Side-chain changes in a minibinder against a sea urchin CUB domain

A loop tryptophan, with a tyrosine next to it and acidic residues nearby, was the most distinctive residue of this binding site. The target was a CUB domain of the bone morphogenetic protein 1 homolog from Strongylocentrotus purpuratus, and the binder was a helical minibinder of 78 residues. All structures and outcomes here were computed, and none was measured in a lab.

Target sequence: CGRTLLESTGNFSSPEWPGQYDGDQTCVWRISVTPGETISLQFTGFELVGSDGCWYNYLEVRDGHWRHSPLLGRFCGASLPDPILSSDSRLWIELKSSAHRYSRGFAANYEAI

Starting binder: SYKMRILREFIRKFRAEGFSEKKVRMAVEFFEDTYRKFLEYIREQNGGEPVPEARKERELRRQVRSLFKSFAVLFREQ

Computed backbone of the complex, before any changes:
């Protein structure tokens, strides 16, 4: 699950969205747009189990293409995260899912700016 | 064991909220998944070193209580 996204705009979601998905997966999306552009990422749906510091499950967004790139946000719970802007032309989005059939995950879109 | 004591407390609270026995069984599955992930989490927080059992019991109880609140909301919407 997860994939590399190379277009100037796009949509992606957790598996089975808007349905409930099988938990216990780590999925990674990597967005790369034209060098010199930045990325605006927005969520259209979001539902994960909330936990202190999102230790149970999470969606992480990082500024770059690597799992150790600077963290832009770590999200869980049922509230939509605010839009995210990258500083460069790449984003790393990681879903660590856990709940059996109790969470729908997320849906997001992005555009180069 | 501390796992079983906390599980029984979790179930008791879940029933007190008025959930059906079917949903109580789903909550047990959720607890088991939570426990497995919790063991990884607390060890990582301890620099990869073994964590004293008393600390594990105290922290699991706190985390389960927090997760119960989130989960009860989701369960009611089923």
């Amino acid at each position: 699950c997860g994939r590399t996204l190379l277009e100037s705009t796009g949509n992606f979601s957790s598996p089975e969205w808007p349905g409930q998905y099988d938990g216990d997966q780590t999925c990674v999306w990597r967005i790369s747009v034209t060098p010199g552009e930045t990325i605006s990422l927005q969520f259209t749906g979001f539902e994960l189990v909330g936990s202190d510091g999102c230790w149970y499950n999470y969606l992480e967004v990082r500024d770059g293409h690597w799992r150790h790139s600077p963290l832009l946000g770590r999200f869980c719970g049922a509230s939509l995260p605010d839009p995210i802007l990258s500083s460069d032309s790449r984003l790393w989005i990681e879903l660590k899912s856990s709940a059996h059939r109790y969470s729908r995950g997320f849906a997001a879109n992005y555009e180069a700016i | 064991s501390y796992k079983m004591r906390i599980l029984r407390e979790f179930i008791r609270k879940f029933r007190a909220e008025g959930f059906s026995e079917k949903k109580v069984r789903m909550a047990v599955e959720f607890f088991e998944d939570t426990y497995r992930k919790f063991l990884e989490y607390i060890r990582e927080q301890n620099g990869g070193e073994p964590v004293p059992e008393a600390r594990k019991e105290r922290e699991l109880r706190r985390q389960v209580r927090s997760l119960f609140k989130s989960f009860a909301v989701l369960f009611r919407e089923q």

In the starting model, binder helices 2 and 3 faced the target. Binder Thr34, Phe38, Tyr41, Gln63 and Leu67 gathered around target Trp55, while binder Met26, Phe71 and Phe75 met target Tyr102. Each round modified the running best, initially this design, and its changes were kept only if the variant ranked higher.

In round 1, changing binder Leu67 to Asp was expected to weaken binding. The leucine, on helix 3, had rested against target Ser51, Trp55 and Tyr56, and with aspartate the binder could not be placed reliably. Burying a charge beside those rings was probably costly.

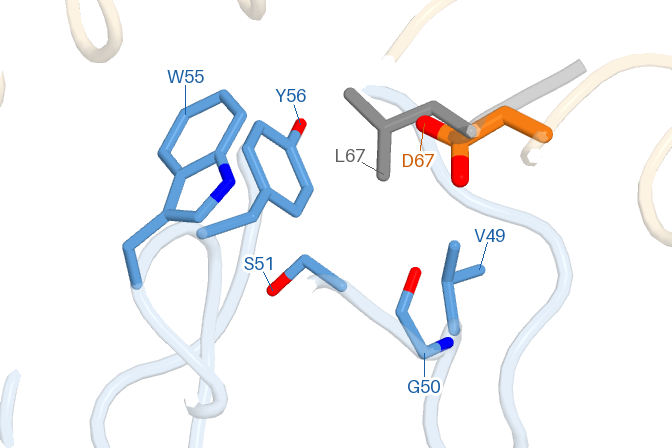
Binder Leu67 to Asp near target Ser51, Trp55 and Tyr56, with the old side chain gray, the new one orange and target residues blue. Only one of the repeated predictions is pictured each time, with dashes for its possible hydrogen bonds; the text counts only contacts that most of the models share.

Round 2 changed binder Arg36 to Tyr, and the predicted grip was looser than that of the running best. This helix 2 arginine had no consistent target partner, and the variant gave no dependable pose, so the contacts did not explain the loss.

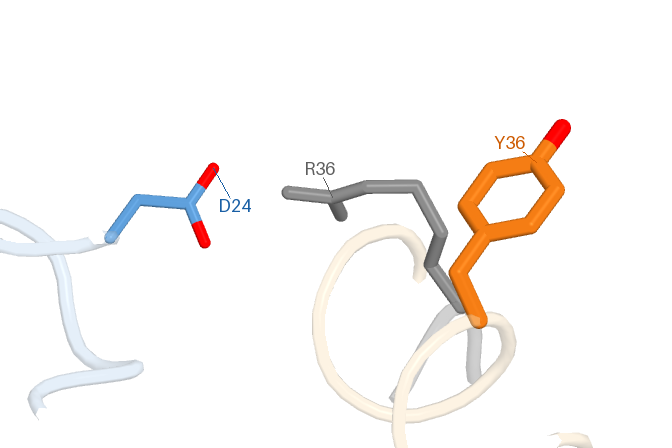
Binder Arg36 to Tyr, shown with target Asp24.

With Phe30 to Ile, Leu74 to Ile and Glu77 to Arg in round 3, the binder was expected to bind more tightly. Binder position 30 moved from target Tyr56 to His100 and Tyr102, and Ile74 kept target Glu47 while adding Ala78. Binder Glu77 had sat near the like charge of target Glu47, whereas arginine formed a salt bridge with it and a hydrogen bond to the target's Ala78 backbone. Turning repulsion into attraction plausibly helped, though no change was tested alone. All three were carried forward.

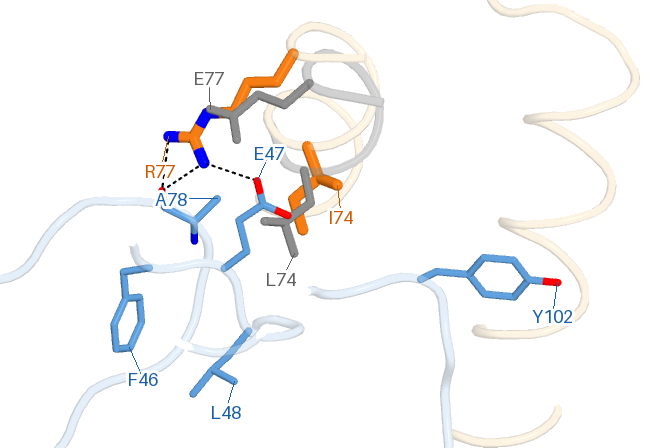
Binder Leu74 to Ile and Glu77 to Arg near target Glu47 and Ala78, with the old binder laid onto the new pose.

Round 4 installed Glu29 to Asp, Tyr41 to Phe and Gln63 to Glu, giving a binder predicted to be inferior. The shorter Asp29 traded a salt bridge with target Arg101 for contact with Tyr102, and binder Phe41 still touched target Trp55. Binder Glu63 hydrogen-bonded to target Ser51 and Trp55 but lost the bond to the Asp52 backbone, perhaps because glutamate lacks glutamine's donor group. The blame could not be assigned to any one change.

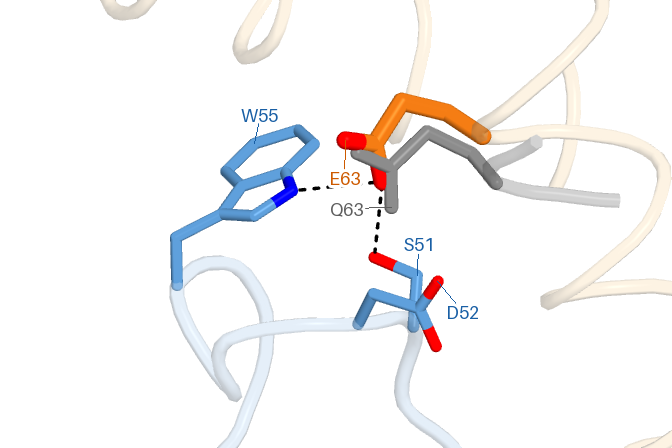
Binder Gln63 to Glu beside target Ser51, Asp52 and Trp55.

In round 5, binder Tyr41 to Ile was modelled as a strongly affinity-reducing change. The tyrosine had leaned on target Trp55 from helix 2, and no trustworthy pose emerged without it. The design at this stage may have depended on that contact.

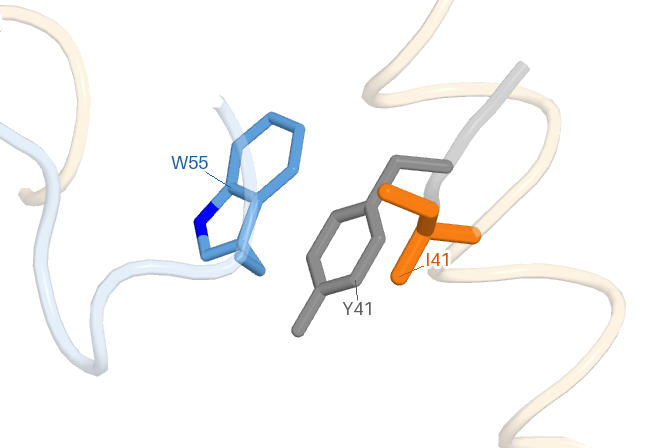
Binder Tyr41 to Ile beside target Trp55.

The round 6 binder, with Lys37 to Tyr, was predicted to bind far less avidly than the running best. The lysine had paired with target Asp24 while lying against Trp55 and Tyr56. The variant's placement was uncertain, but a neutral ring could not have kept that salt bridge, a likely cost.

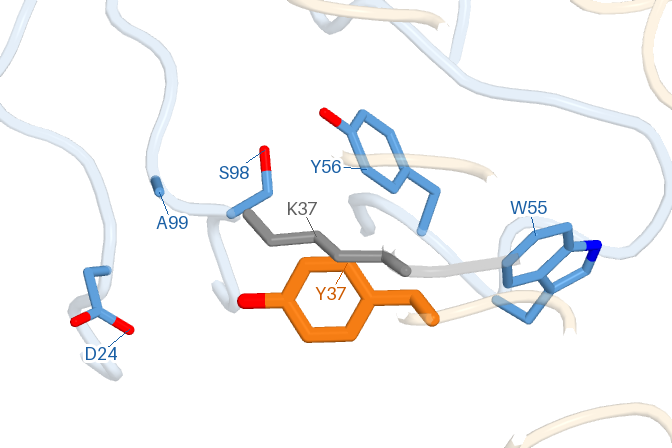
Binder Lys37 to Tyr near target Asp24, Trp55 and Tyr56.

In round 7, binder Thr34 to Phe was expected to improve binding greatly. From helix 2, threonine had reached only target Trp55, whereas phenylalanine lay against Ser51, Trp55 and Tyr56. Binder Ser66 also gained a hydrogen bond to the backbone of target Asp52. The larger, nonpolar ring probably filled space beside the aromatic pair that threonine had left open. This variant became the running best.

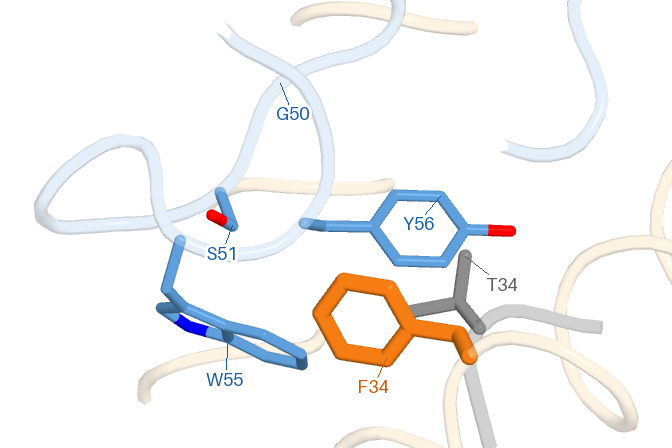
Binder Thr34 to Phe among target Ser51, Trp55 and Tyr56.

Once Ile30 to Trp, Phe34 to Trp and Ile74 to Arg were made in round 8, the binder's predicted grip was far looser. Binder Trp30 added contacts with target Val49 and Tyr56, and binder Arg74 added a salt bridge with target Glu47 and nearby backbone hydrogen bonds. However, binder Trp34 no longer reached target Ser51, and binder Asp33 and Glu29 lost their hydrogen bonds to target Tyr56 and Tyr102, respectively. Two bulky rings a turn apart may have crowded helix 2.

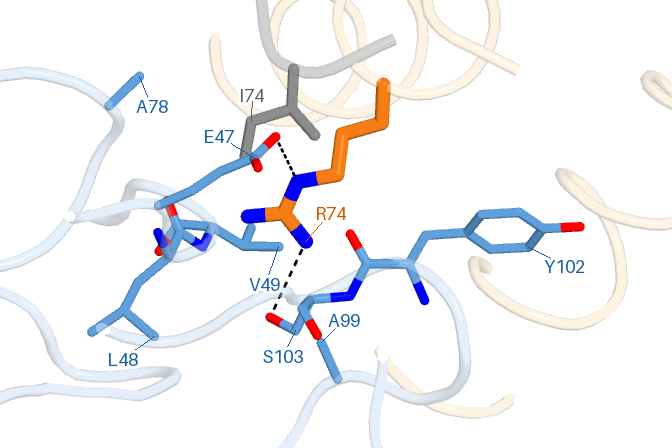
Binder Ile74 to Arg near target Glu47, Leu48, Val49 and Tyr102.

With Lys37 to Arg in round 9, the binder was expected to bind about as tightly as before. Arginine preserved the salt bridge with target Asp24 and the contacts with Tyr56 and Ser98, suggesting that either long, positive side chain suited the spot. The running best kept its lysine.

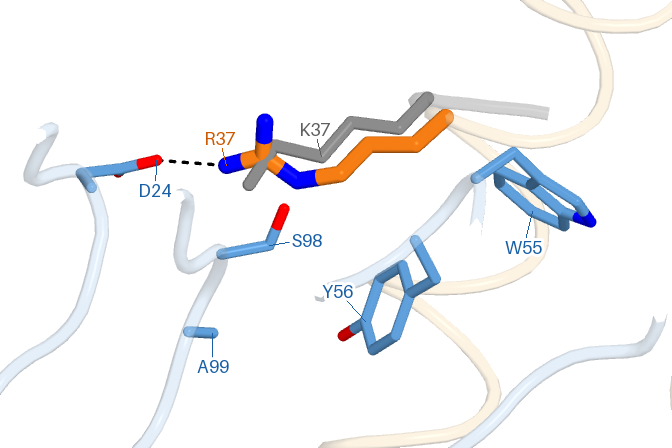
Binder Lys37 to Arg near target Asp24, Tyr56 and Ser98.

Round 10 installed Tyr41 to Val and Ser70 to Tyr, and the result was predicted to be a superior binder. Binder Ser70 had only hydrogen-bonded to the backbone of target Gly50. Tyrosine stretched from helix 3 across target Glu47, Leu48, Val49, Gly50, Gly77 and Ala78, and hydrogen-bonded to the Tyr102 backbone. Glycines leave backbone exposed, which can make a good seat for a flat ring.

Binder Val41 still touched target Trp55. Given how badly the similar isoleucine had fared, the new tyrosine may have offset a cost at position 41, but the pair was not separated. Both changes were carried forward.

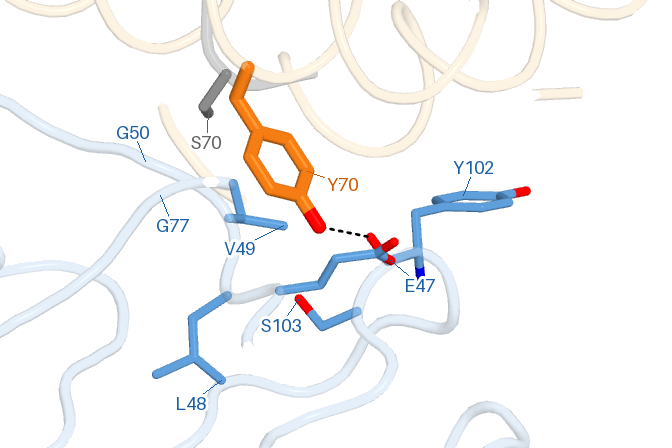
Binder Ser70 to Tyr beside target Glu47 through Gly50, Gly77 and Tyr102.

In round 11, binder Tyr70 to Trp together with Phe71 to Arg was computed to reduce affinity. Tryptophan covered much the same surface but lost target Glu47 and the bond to the Tyr102 backbone. Binder Arg71 gave up phenylalanine's contact with target Tyr102, and binder Met26 and Glu29 let go of that residue too. A weaker hold around it was the likely problem.

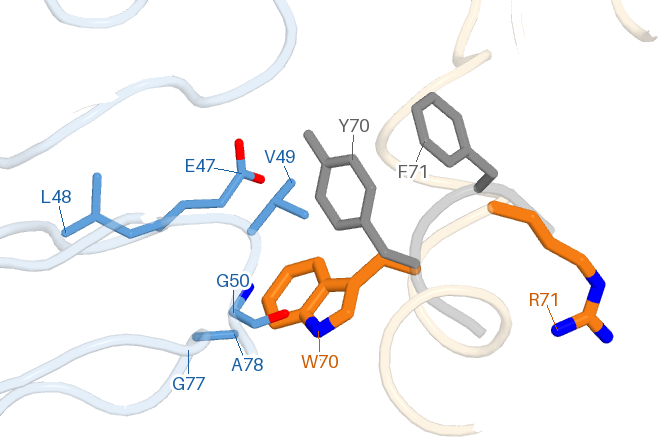
Binder Tyr70 to Trp and Phe71 to Arg near target Glu47 through Gly50, with the old binder laid onto the new pose.

The round 12 binder, with Val41 to Leu and Arg77 to Asn, was predicted to bind much less avidly. Leucine still met target Trp55, but the short, neutral asparagine lost both the salt bridge with target Glu47 and the bond to the Ala78 backbone. That pointed toward binder position 77 without clearing the leucine.

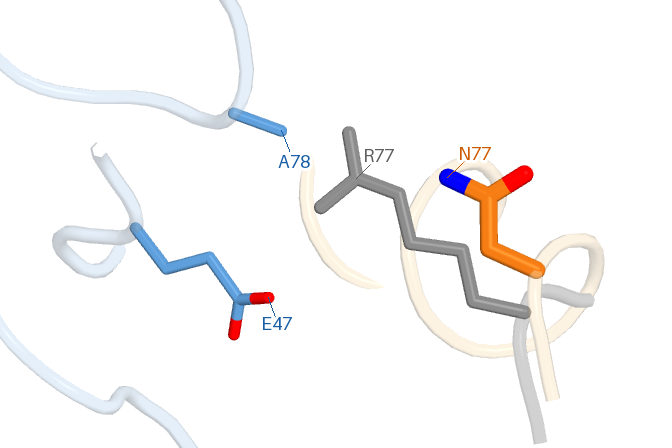
Binder Arg77 to Asn, shown with target Glu47 and Ala78.

In round 13, binder Tyr70 to Met was expected to weaken binding sharply. Methionine touched only target Gly50 and Gly77 and made no bond to the Tyr102 backbone. This lone change showed how much the model relied on the tyrosine, presumably for both its ring and its hydroxyl.

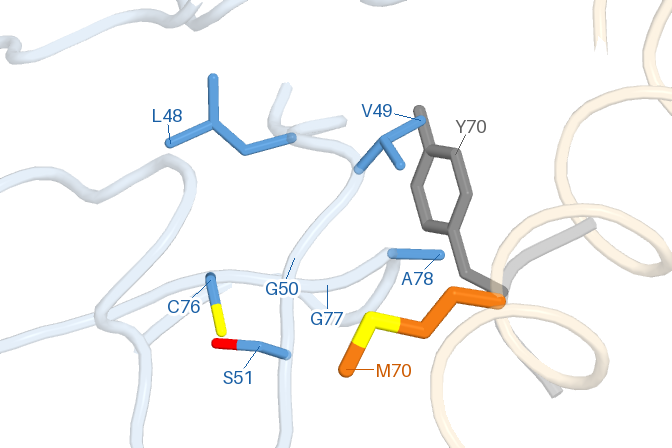
Binder Tyr70 to Met near target Val49, Gly50 and Gly77.

Once Asp33 to Leu and Ile74 to Lys were made in round 14, the binder was predicted to grip more loosely than the running best. Leu33 touched target His100 but gave up aspartate's hydrogen bond to target Tyr56. Binder Lys74 gained a salt bridge with target Glu47 while binder Arg77 lost its own, so the two may have competed. The bridge from binder Lys37 to target Asp24 also disappeared.

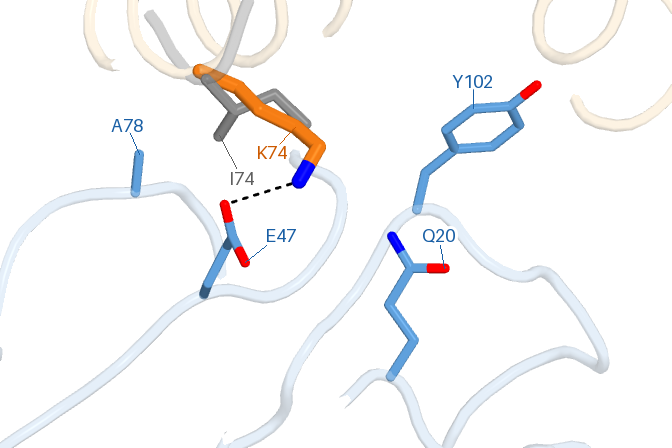
Binder Ile74 to Lys near target Glu47 and Tyr102.

With Ile6 to Asp and Tyr70 to Asn in round 15, the binder was expected to bind far less tightly. Asparagine touched target Gly50 and hydrogen-bonded to its backbone, but lost the rest of the tyrosine's footprint. Binder position 6, on helix 1, had no lasting target contact in either form, though a charge there could have disturbed the fold.

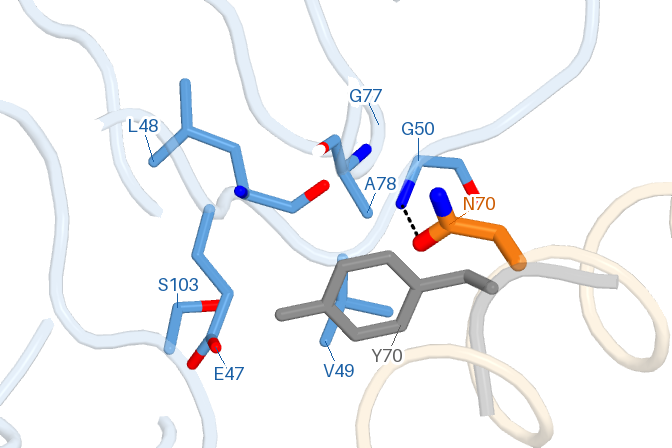
Binder Tyr70 to Asn near target Glu47 through Gly50, Gly77 and Ala78.

Round 16 installed Met26 to Glu, Arg62 to Tyr and Arg77 to Tyr, which was predicted to make an inferior binder. Glu26 kept methionine's contact with target Tyr102, adding a hydrogen bond to it and a salt bridge with Arg101. Neither new tyrosine found a steady partner, however, and losing the arginines' bridges to target Asp52 and Glu47 probably outweighed any gain.

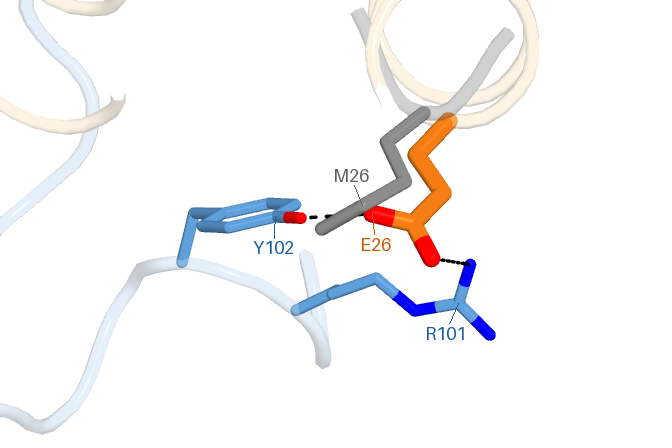
Binder Met26 to Glu beside target Arg101 and Tyr102.

In round 17, binder Gln63 to Ser with Tyr70 to Lys was modelled as strongly affinity-reducing. Serine only grazed target Ser51 and Trp55, where glutamine had hydrogen-bonded to Trp55 and the Asp52 backbone. Lysine left most of the tyrosine's seat and lay along target Gly50, Ser51, Asp52 and Cys76. Binder Arg62 and Arg77 also lost their salt bridges, so the damage probably had several sources.

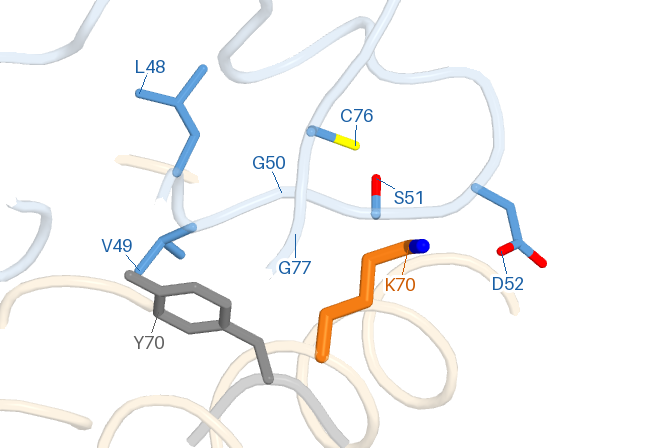
Binder Tyr70 to Lys near target Gly50, Ser51, Asp52 and Cys76.

The round 18 binder, with Lys37 to Trp and Val73 to Ile, was predicted to bind far less avidly than the running best. Isoleucine touched target Ala78 just as valine had. Tryptophan lay against target Trp55 and Tyr56 but could not form the salt bridge with Asp24. Together with the tyrosine and arginine variants, this suggested that binder position 37 needed a positive charge.

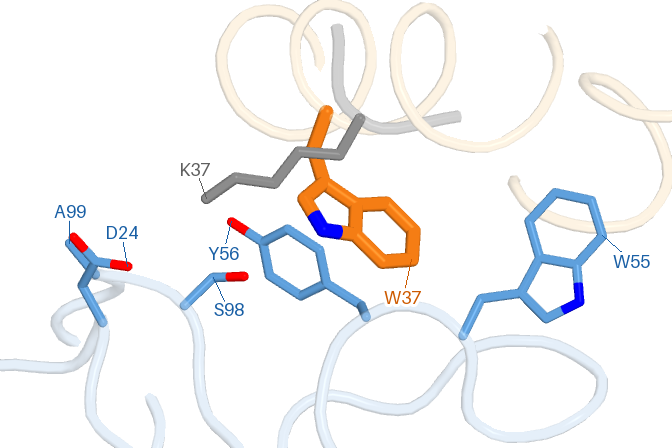
Binder Lys37 to Trp near target Asp24, Trp55 and Tyr56.

The best design overall came from round 10, and carried Phe30 to Ile, Thr34 to Phe, Tyr41 to Val, Ser70 to Tyr, Leu74 to Ile and Glu77 to Arg. Its interface was modelled with confidence, and it was predicted to bind far better than the start.

Final binder: SYKMRILREFIRKFRAEGFSEKKVRMAVEIFEDFYRKFLEVIREQNGGEPVPEARKERELRRQVRSLFKYFAVIFRRQ

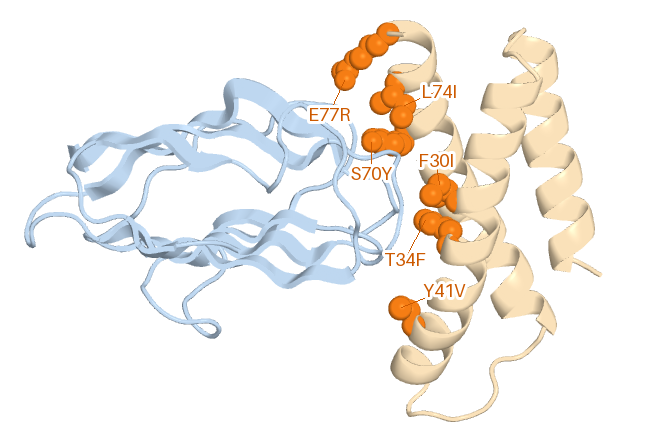
The final complex, with the target pale blue, the binder pale orange and the side chains that differ from the start as orange spheres.

Against this target, the predictions favored two aromatic anchors on the binder: Phe34 against target Trp55 and Tyr56, and Tyr70 across target Glu47 through Gly50, bonded to the Tyr102 backbone. Around them, they favored a long, positive side chain for each acidic partner, with binder Lys37 or Arg37 facing target Asp24, binder Arg77 facing target Glu47 and, less certainly, binder Arg62 facing target Asp52. Evidence from combined changes also supported keeping binder Asp33 and Gln63 for hydrogen bonds, and binder Ile30, Phe71 and Ile74 for nonpolar contact.

The predictions disfavored aromatics at binder positions 36 and 37, aspartate at 67, isoleucine at 41 in the one setting tested, and every variant that replaced Tyr70. Variants that enlarged an anchor to tryptophan or put another positive charge at 74 also ranked lower, always alongside other changes, which suggested that new contacts were worth little when they displaced existing ones.